The target was a hemerythrin-like domain-containing protein: MSLTIDLDAAGIVALERNHAGLLGLCLTLEEIADSIPFDVDSATCRAVTETLGPLLTEAHRLEEQILFPDFDRNAGSCFAAMMIERLKAEHRCDGLACEEMVKTLETLAEVKCPLPPETVRYMLQGFLEGLRRHVSSERLMIETLLAAKAEGRDVFA

The starting binder was this nanobody, numbered sequentially rather than by an antibody scheme: EVQLVESGGGLVEAGGSLRLSCVASGLPLLHLNMAWFRQVPGQEREFVSHIDGRDGSTYYADSVKGRFTISRDNAKNAMYLQMNELKPDDTAVYYCAAADPDVPLLNDPDRANFWGQGTQVTVSS

Computed backbone of the complex, before any changes:
Amino acid sequence: MSLTIDLDAAGIVALERNHAGLLGLCLTLEEIADSIPFDVDSATCRAVTETLGPLLTEAHRLEEQILFPDFDRNAGSCFAAMMIERLKAEHRCDGLACEEMVKTLETLAEVKCPLPPETVRYMLQGFLEGLRRHVSSERLMIETLLAAKAEGRDVFA
Amino acid sequence: EVQLVESGGGLVEAGGSLRLSCVASGLPLLHLNMAWFRQVPGQEREFVSHIDGRDGSTYYADSVKGRFTISRDNAKNAMYLQMNELKPDDTAVYYCAAADPDVPLLNDPDRANFWGQGTQVTVSS
Repeated sequence: MSLTIDLDAAGIVALERNHAGLLGLCLTLEEIADSIPFDVDSATCRAVTETLGPLLTEAHRLEEQILFPDFDRNAGSCFAAMMIERLKAEHRCDGLACEEMVKTLETLAEVKCPLPPETVRYMLQGFLEGLRRHVSSERLMIETLLAAKAEGRDVFA
Repeated sequence: EVQLVESGGGLVEAGGSLRLSCVASGLPLLHLNMAWFRQVPGQEREFVSHIDGRDGSTYYADSVKGRFTISRDNAKNAMYLQMNELKPDDTAVYYCAAADPDVPLLNDPDRANFWGQGTQVTVSS
């Protein structure tokens, strides 16, 4: 697979589909958090554990292989490279947080969670808000990039 | 990856009923904005019905209101369209669609992020 794929209509569609999926999972995580401790739906928890990892992995792939390289090529400033390196580092942290979230949801689904209910609610809220911010930031990045391209200028011009 | 698959289409006499299903894989449908559209060859996709991802509220095109009911079943990761009192004018390919939770009403096909392959509904006189 090429590491430098230009952001085109297909790439934008793929990013938008992934964002829609991630935002849907955020609402699902919020519902789970609100259901703790008495009304937790095990099937909902399992559905998230099966889909969160794959969707997040796809998000990181689209960003690192398509979005970030195209943004860097059109930035007009070395500041973009520093931004992209920070965002890639965040992806590693996001991956670890996702693994911990999946483990927690699995224990919740099996009614074996050793953590206090308020701790689990806080973990879910923190994770879902981080995911929302991730999507929001990328949407802004895409919008800024497309606006610059439409005007024939660099992002930081 | 993420797929939506419609089923339940077929041939039915006018006045009859049909239940369409849309099953998803790779993504929970819970809290996505979901809709049904239909298309007659040579025409654009026409909005049929919407179910809101946040509060589950429903909305129907005037031509189907009172006859069609949209619903979802989270346990099966599925959305349904119950079609009663079918008319020949309801003949079309029916598509399920899903969108970003921030799309408040999925009545414009250009705002859908996911589409199924379609299922044919034919209503005979």

Every structure here was predicted, and every binding outcome was computed from those structures rather than measured.

## Trial 1: M34→T

We begin in the binder's CDR1, where M34 made no steady contact with the target. The short version for M34→T: better predicted binding, and a new incumbent. Threonine made no steady contact either. Elsewhere, binder P101 picked up target G24, while binder L30 stopped packing against target T28. The effect may have been indirect, but the contacts did not explain it.

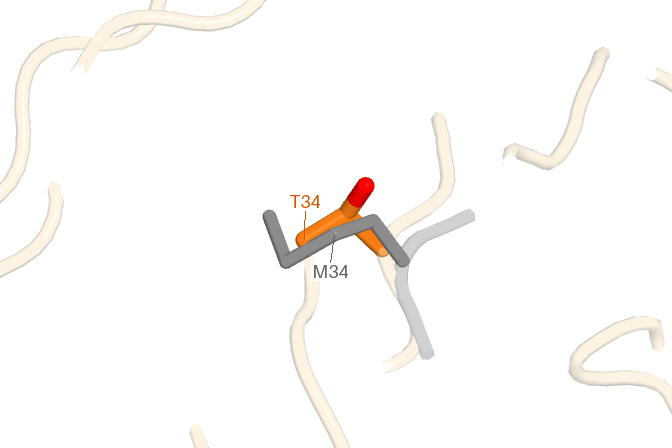
M34→T, with the old side chain gray and the new one orange; target residues, blue in other close-ups, are too distant to appear. Dashes in these pictures mark polar contacts in a single prediction; the discussion ignores those that don't recur across predictions.

## Trial 2: H31→T

Binder H31 lay against target L27 and T28 and hydrogen-bonded to target E31. H31→T in the binder greatly weakened predicted binding. Threonine kept the L27 contact and hydrogen-bonded to target T28 and the G24 backbone. Those bonds apparently could not replace histidine's ring and its reach to E31.

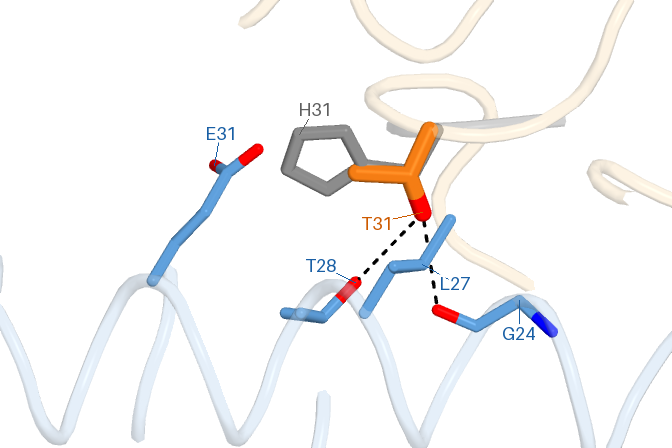
H31→T beside target G24, L27, T28 and E31.

## Trial 3: N113→F

Over in CDR3, binder N113 touched target R17 and A20, with a backbone hydrogen bond to R17. By prediction, N113→F left the binder holding the target far less tightly. Phenylalanine kept those contacts and added target E16, so perhaps a bulky nonpolar ring simply suited this charged patch poorly.

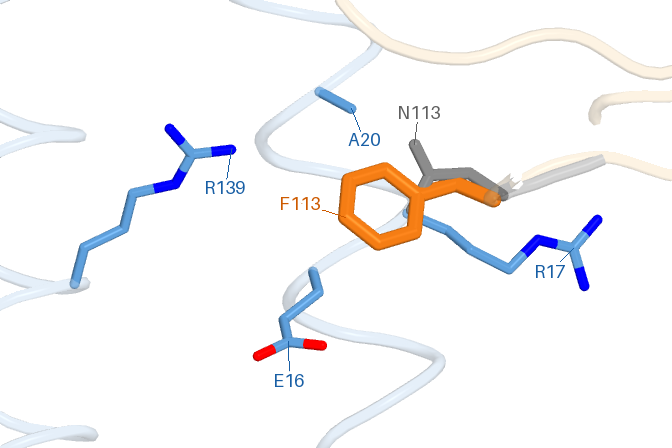
N113→F beside target E16, R17, A20 and R139.

## Trial 4: L30→D

Binder L30 only grazed target G24, T28, E31 and T44. With L30→D, the complex was expected to be less stable. Aspartate hydrogen-bonded to T28 but brought its negative charge near E31, and the repulsion probably outweighed the bond.

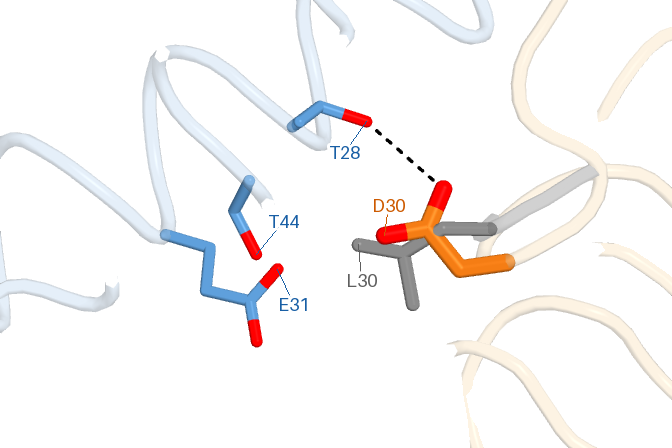
L30→D beside target T28, E31 and T44.

## Trial 5: F114→D

Binder F114, in CDR3, rested against target R17. Once F114→D was made, the predicted interaction was severely undermined. The variant could not be placed reliably, so we had no new contacts to read. Losing the ring against arginine was a plausible cause.

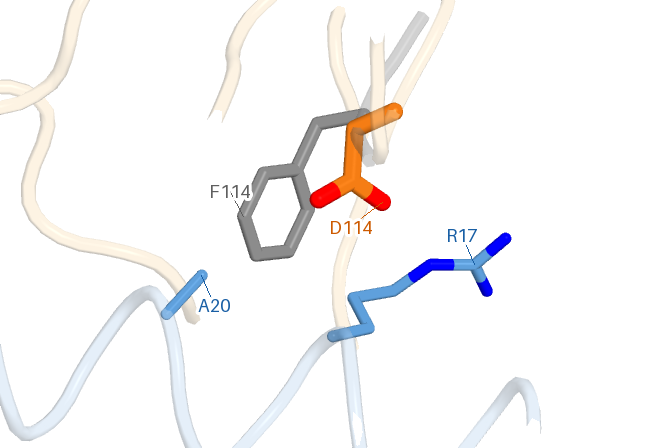
F114→D with target R17 and A20.

## Trial 6: L27→F

The binder's own L27, in CDR1, packed against target G21. The short version for L27→F: worse predicted binding. Phenylalanine merely brushed target T51 and L55, suggesting that the larger ring could not settle where leucine had.

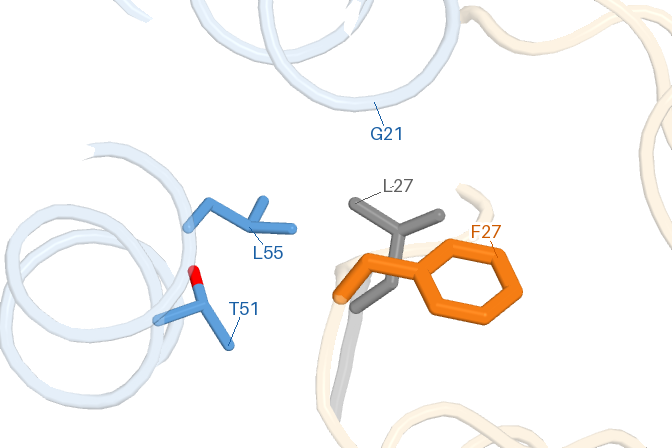
Binder L27→F with target G21, T51 and L55.

## Trial 7: L32→T

Binder L32, also in CDR1, made only glancing contact with target A20 and G24. L32→T sharply weakened modelled binding. Threonine had no steady target contact. So large a cost for so light a touch suggested that leucine also supported the loop's shape.

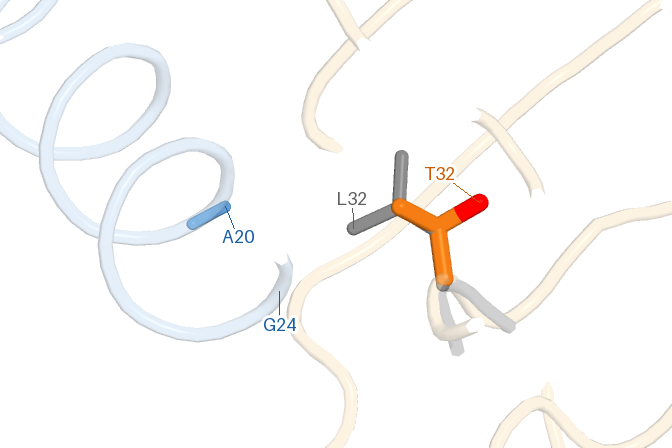
L32→T with target A20 and G24.

## Trial 8: N113→S

Back at binder N113, which contacted target R17 and A20, the edit was N113→S. It left the binder with a looser predicted grip. Serine still touched R17, but the backbone hydrogen bond and the A20 contact disappeared. Those losses probably outweighed a new contact between binder L27 and target L25.

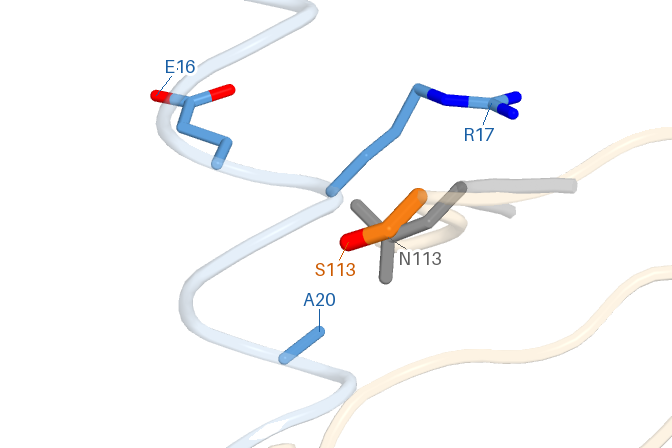
N113→S beside target E16, R17 and A20.

## Trial 9: F114→S

F114→S replaced the binder's ring against target R17 with a small polar group. The modelled complex became much less stable. Serine scarcely reached R17, and neighboring binder N113 lost its packing there too. The ring seemed to help seat this stretch of CDR3.

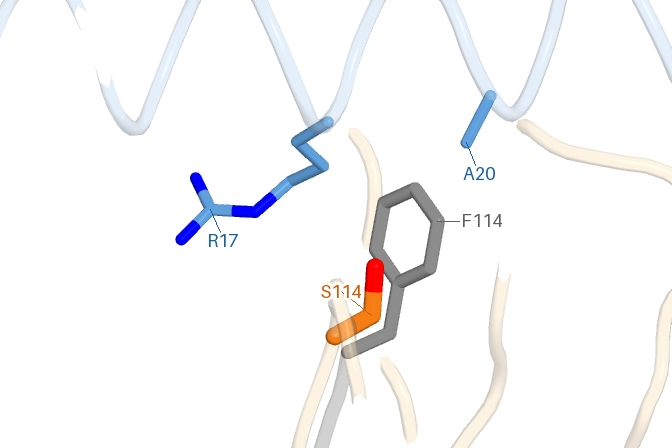
F114→S with target R17 and A20.

## Trial 10: P28→R

Binder P28, in CDR1, sat among target L25, A47 and T51. Once P28→R was made, the computed interaction was badly undermined. No trustworthy pose emerged, so we could only infer that a long, charged side chain was ill suited to this largely nonpolar patch.

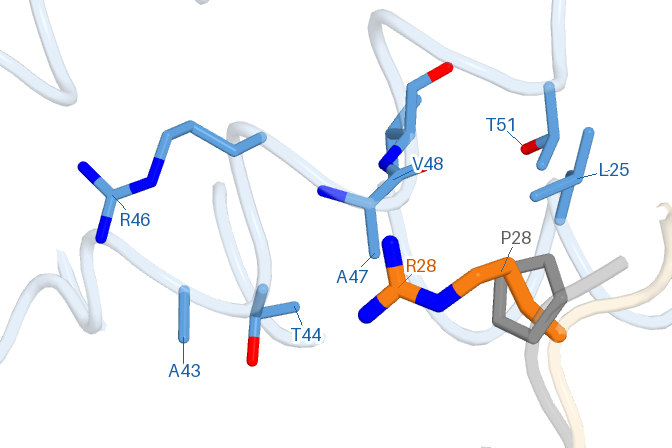
P28→R, laid onto the earlier design's pose, with target residues including L25, A47, V48 and T51.

## Trial 11: L32→F

Binder L32, skimming target A20 and G24, was now enlarged. The short version for L32→F: far worse predicted binding. Yet phenylalanine packed against target A20, G21 and G24, so the contacts alone did not explain the result. The ring may have crowded the helix or strained the loop.

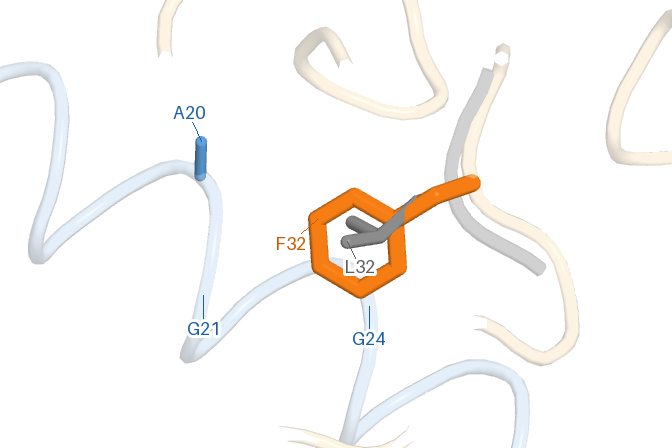
L32→F beside target A20, G21 and G24.

## Trial 12: P28→I

P28→I revisited the binder proline that touched target L25, A47 and T51. The edit strengthened predicted binding and joined M34→T in the incumbent. Isoleucine kept those contacts and reached target V48, although binder L27 lost its packing against target G21. A branched hydrophobic side chain probably filled this patch more completely.

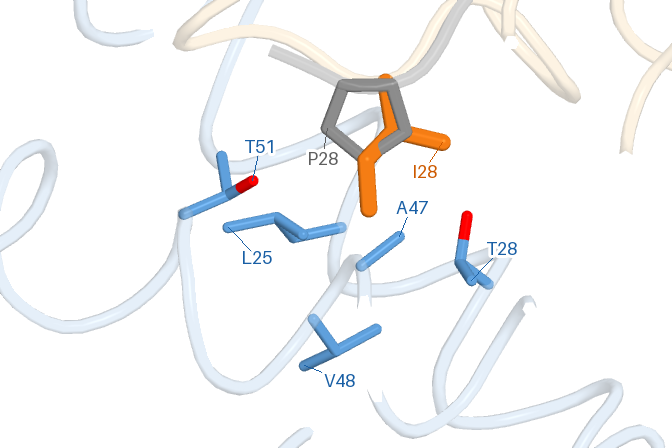
P28→I beside target L25, T28, A47, V48 and T51.

## Trial 13: L32→G

L32→G removed the binder side chain that lightly touched target A20 and G24. The binder was predicted to hold on far less tightly. Glycine made no steady target contact, though binder H31 gained packing against target E31. With threonine and phenylalanine also disfavored, leucine's particular size and shape seemed to matter.

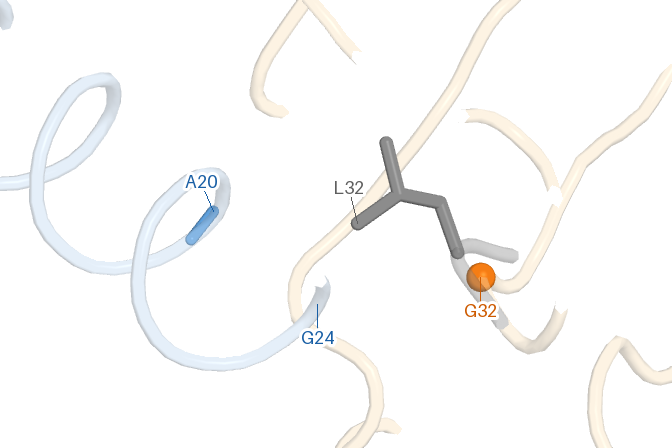
L32→G with target A20 and G24.

## Trial 14: N113→W

N113→W put tryptophan where the binder's asparagine met target R17 and A20. With this edit, the complex was expected to be much less stable. Tryptophan kept the backbone hydrogen bond and lay against target V13, E16 and R17, but lost A20. As with phenylalanine, aromatic bulk appeared to fit poorly here.

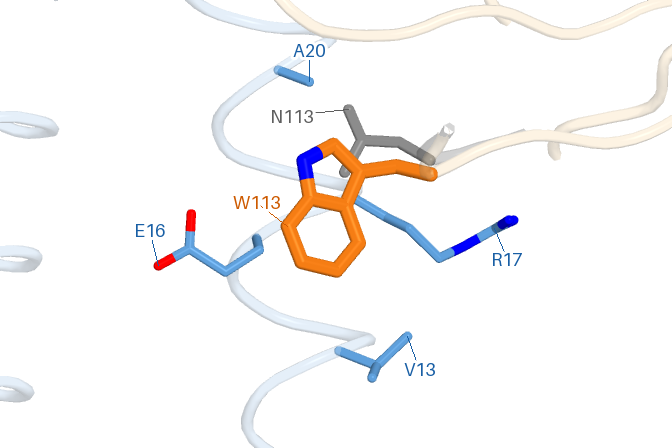
N113→W beside target V13, E16, R17 and A20.

## Trial 15: F114→D

F114→D came up again, now on the incumbent carrying I28, where binder F114 still leaned on target R17. Once it was made, the predicted interaction was greatly weakened. This time aspartate packed against R17 and formed a salt bridge with it. Charge pairing was apparently no substitute for a broad aromatic face, perhaps because aspartate is costly to pull out of water.

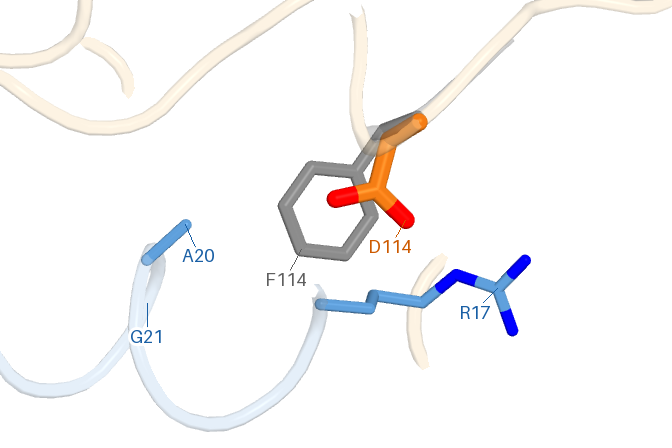
F114→D beside target R17, A20 and G21.

## Trial 16: G26→V

Binder G26, in CDR1, just brushed target T51 and L55. The short version for G26→V: far worse predicted binding. Valine found no steady contact, and binder I28 lost its packing against target A47, V48 and T51. Glycine probably allowed a backbone shape that kept I28 seated.

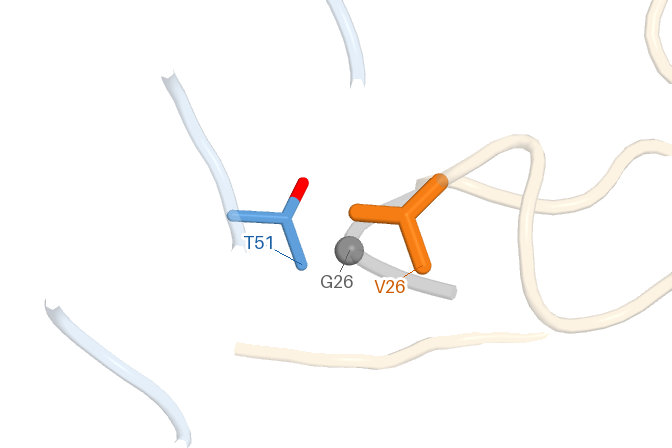
G26→V, with the old binder laid onto the new pose, near target T51.

## What the predictions favored

The best design carried M34→T + P28→I. It had a confidently modelled interface and far better predicted binding than the start.

Its sequence was: EVQLVESGGGLVEAGGSLRLSCVASGLILLHLNTAWFRQVPGQEREFVSHIDGRDGSTYYADSVKGRFTISRDNAKNAMYLQMNELKPDDTAVYYCAAADPDVPLLNDPDRANFWGQGTQVTVSS

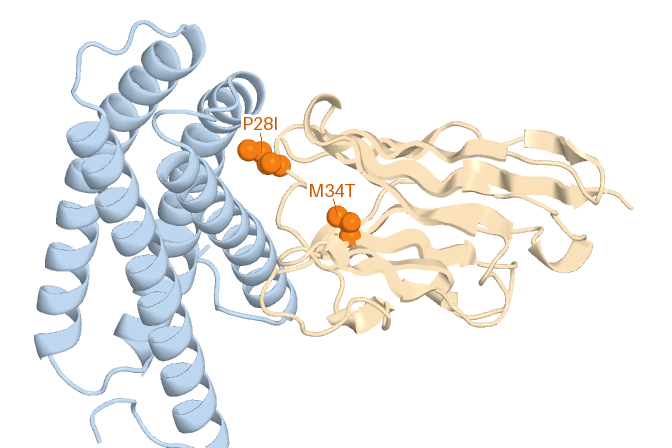
The final complex, with the target pale blue, the binder pale orange, and the side chains changed by M34→T + P28→I as orange spheres.

So what did this helical surface want? In the binder's CDR1, the predictions favored a branched hydrophobic residue at 28, against target L25, A47, V48 and T51, and histidine at 31, reaching target E31. Around them, they favored glycine at 26, leucine at 32 and threonine at 34, although these made little or no direct contact.

In CDR3, they favored a modest polar asparagine at 113 and an aromatic ring at 114, both against target R17. Binder D100 and D102 formed salt bridges with target R139, binder P101 met target L23 and L27, and R54 in CDR2 also touched target L27. Those positions were never edited, so their preferences went untested.

The predictions argued against arginine at binder position 28, an acid at 30 near target E31, aromatic bulk at binder positions 27, 32 and 113, and the smaller side chains tried at 31, 32, 113 and 114. Here, a new hydrogen bond or salt bridge did not make up for losing a side chain that already fit.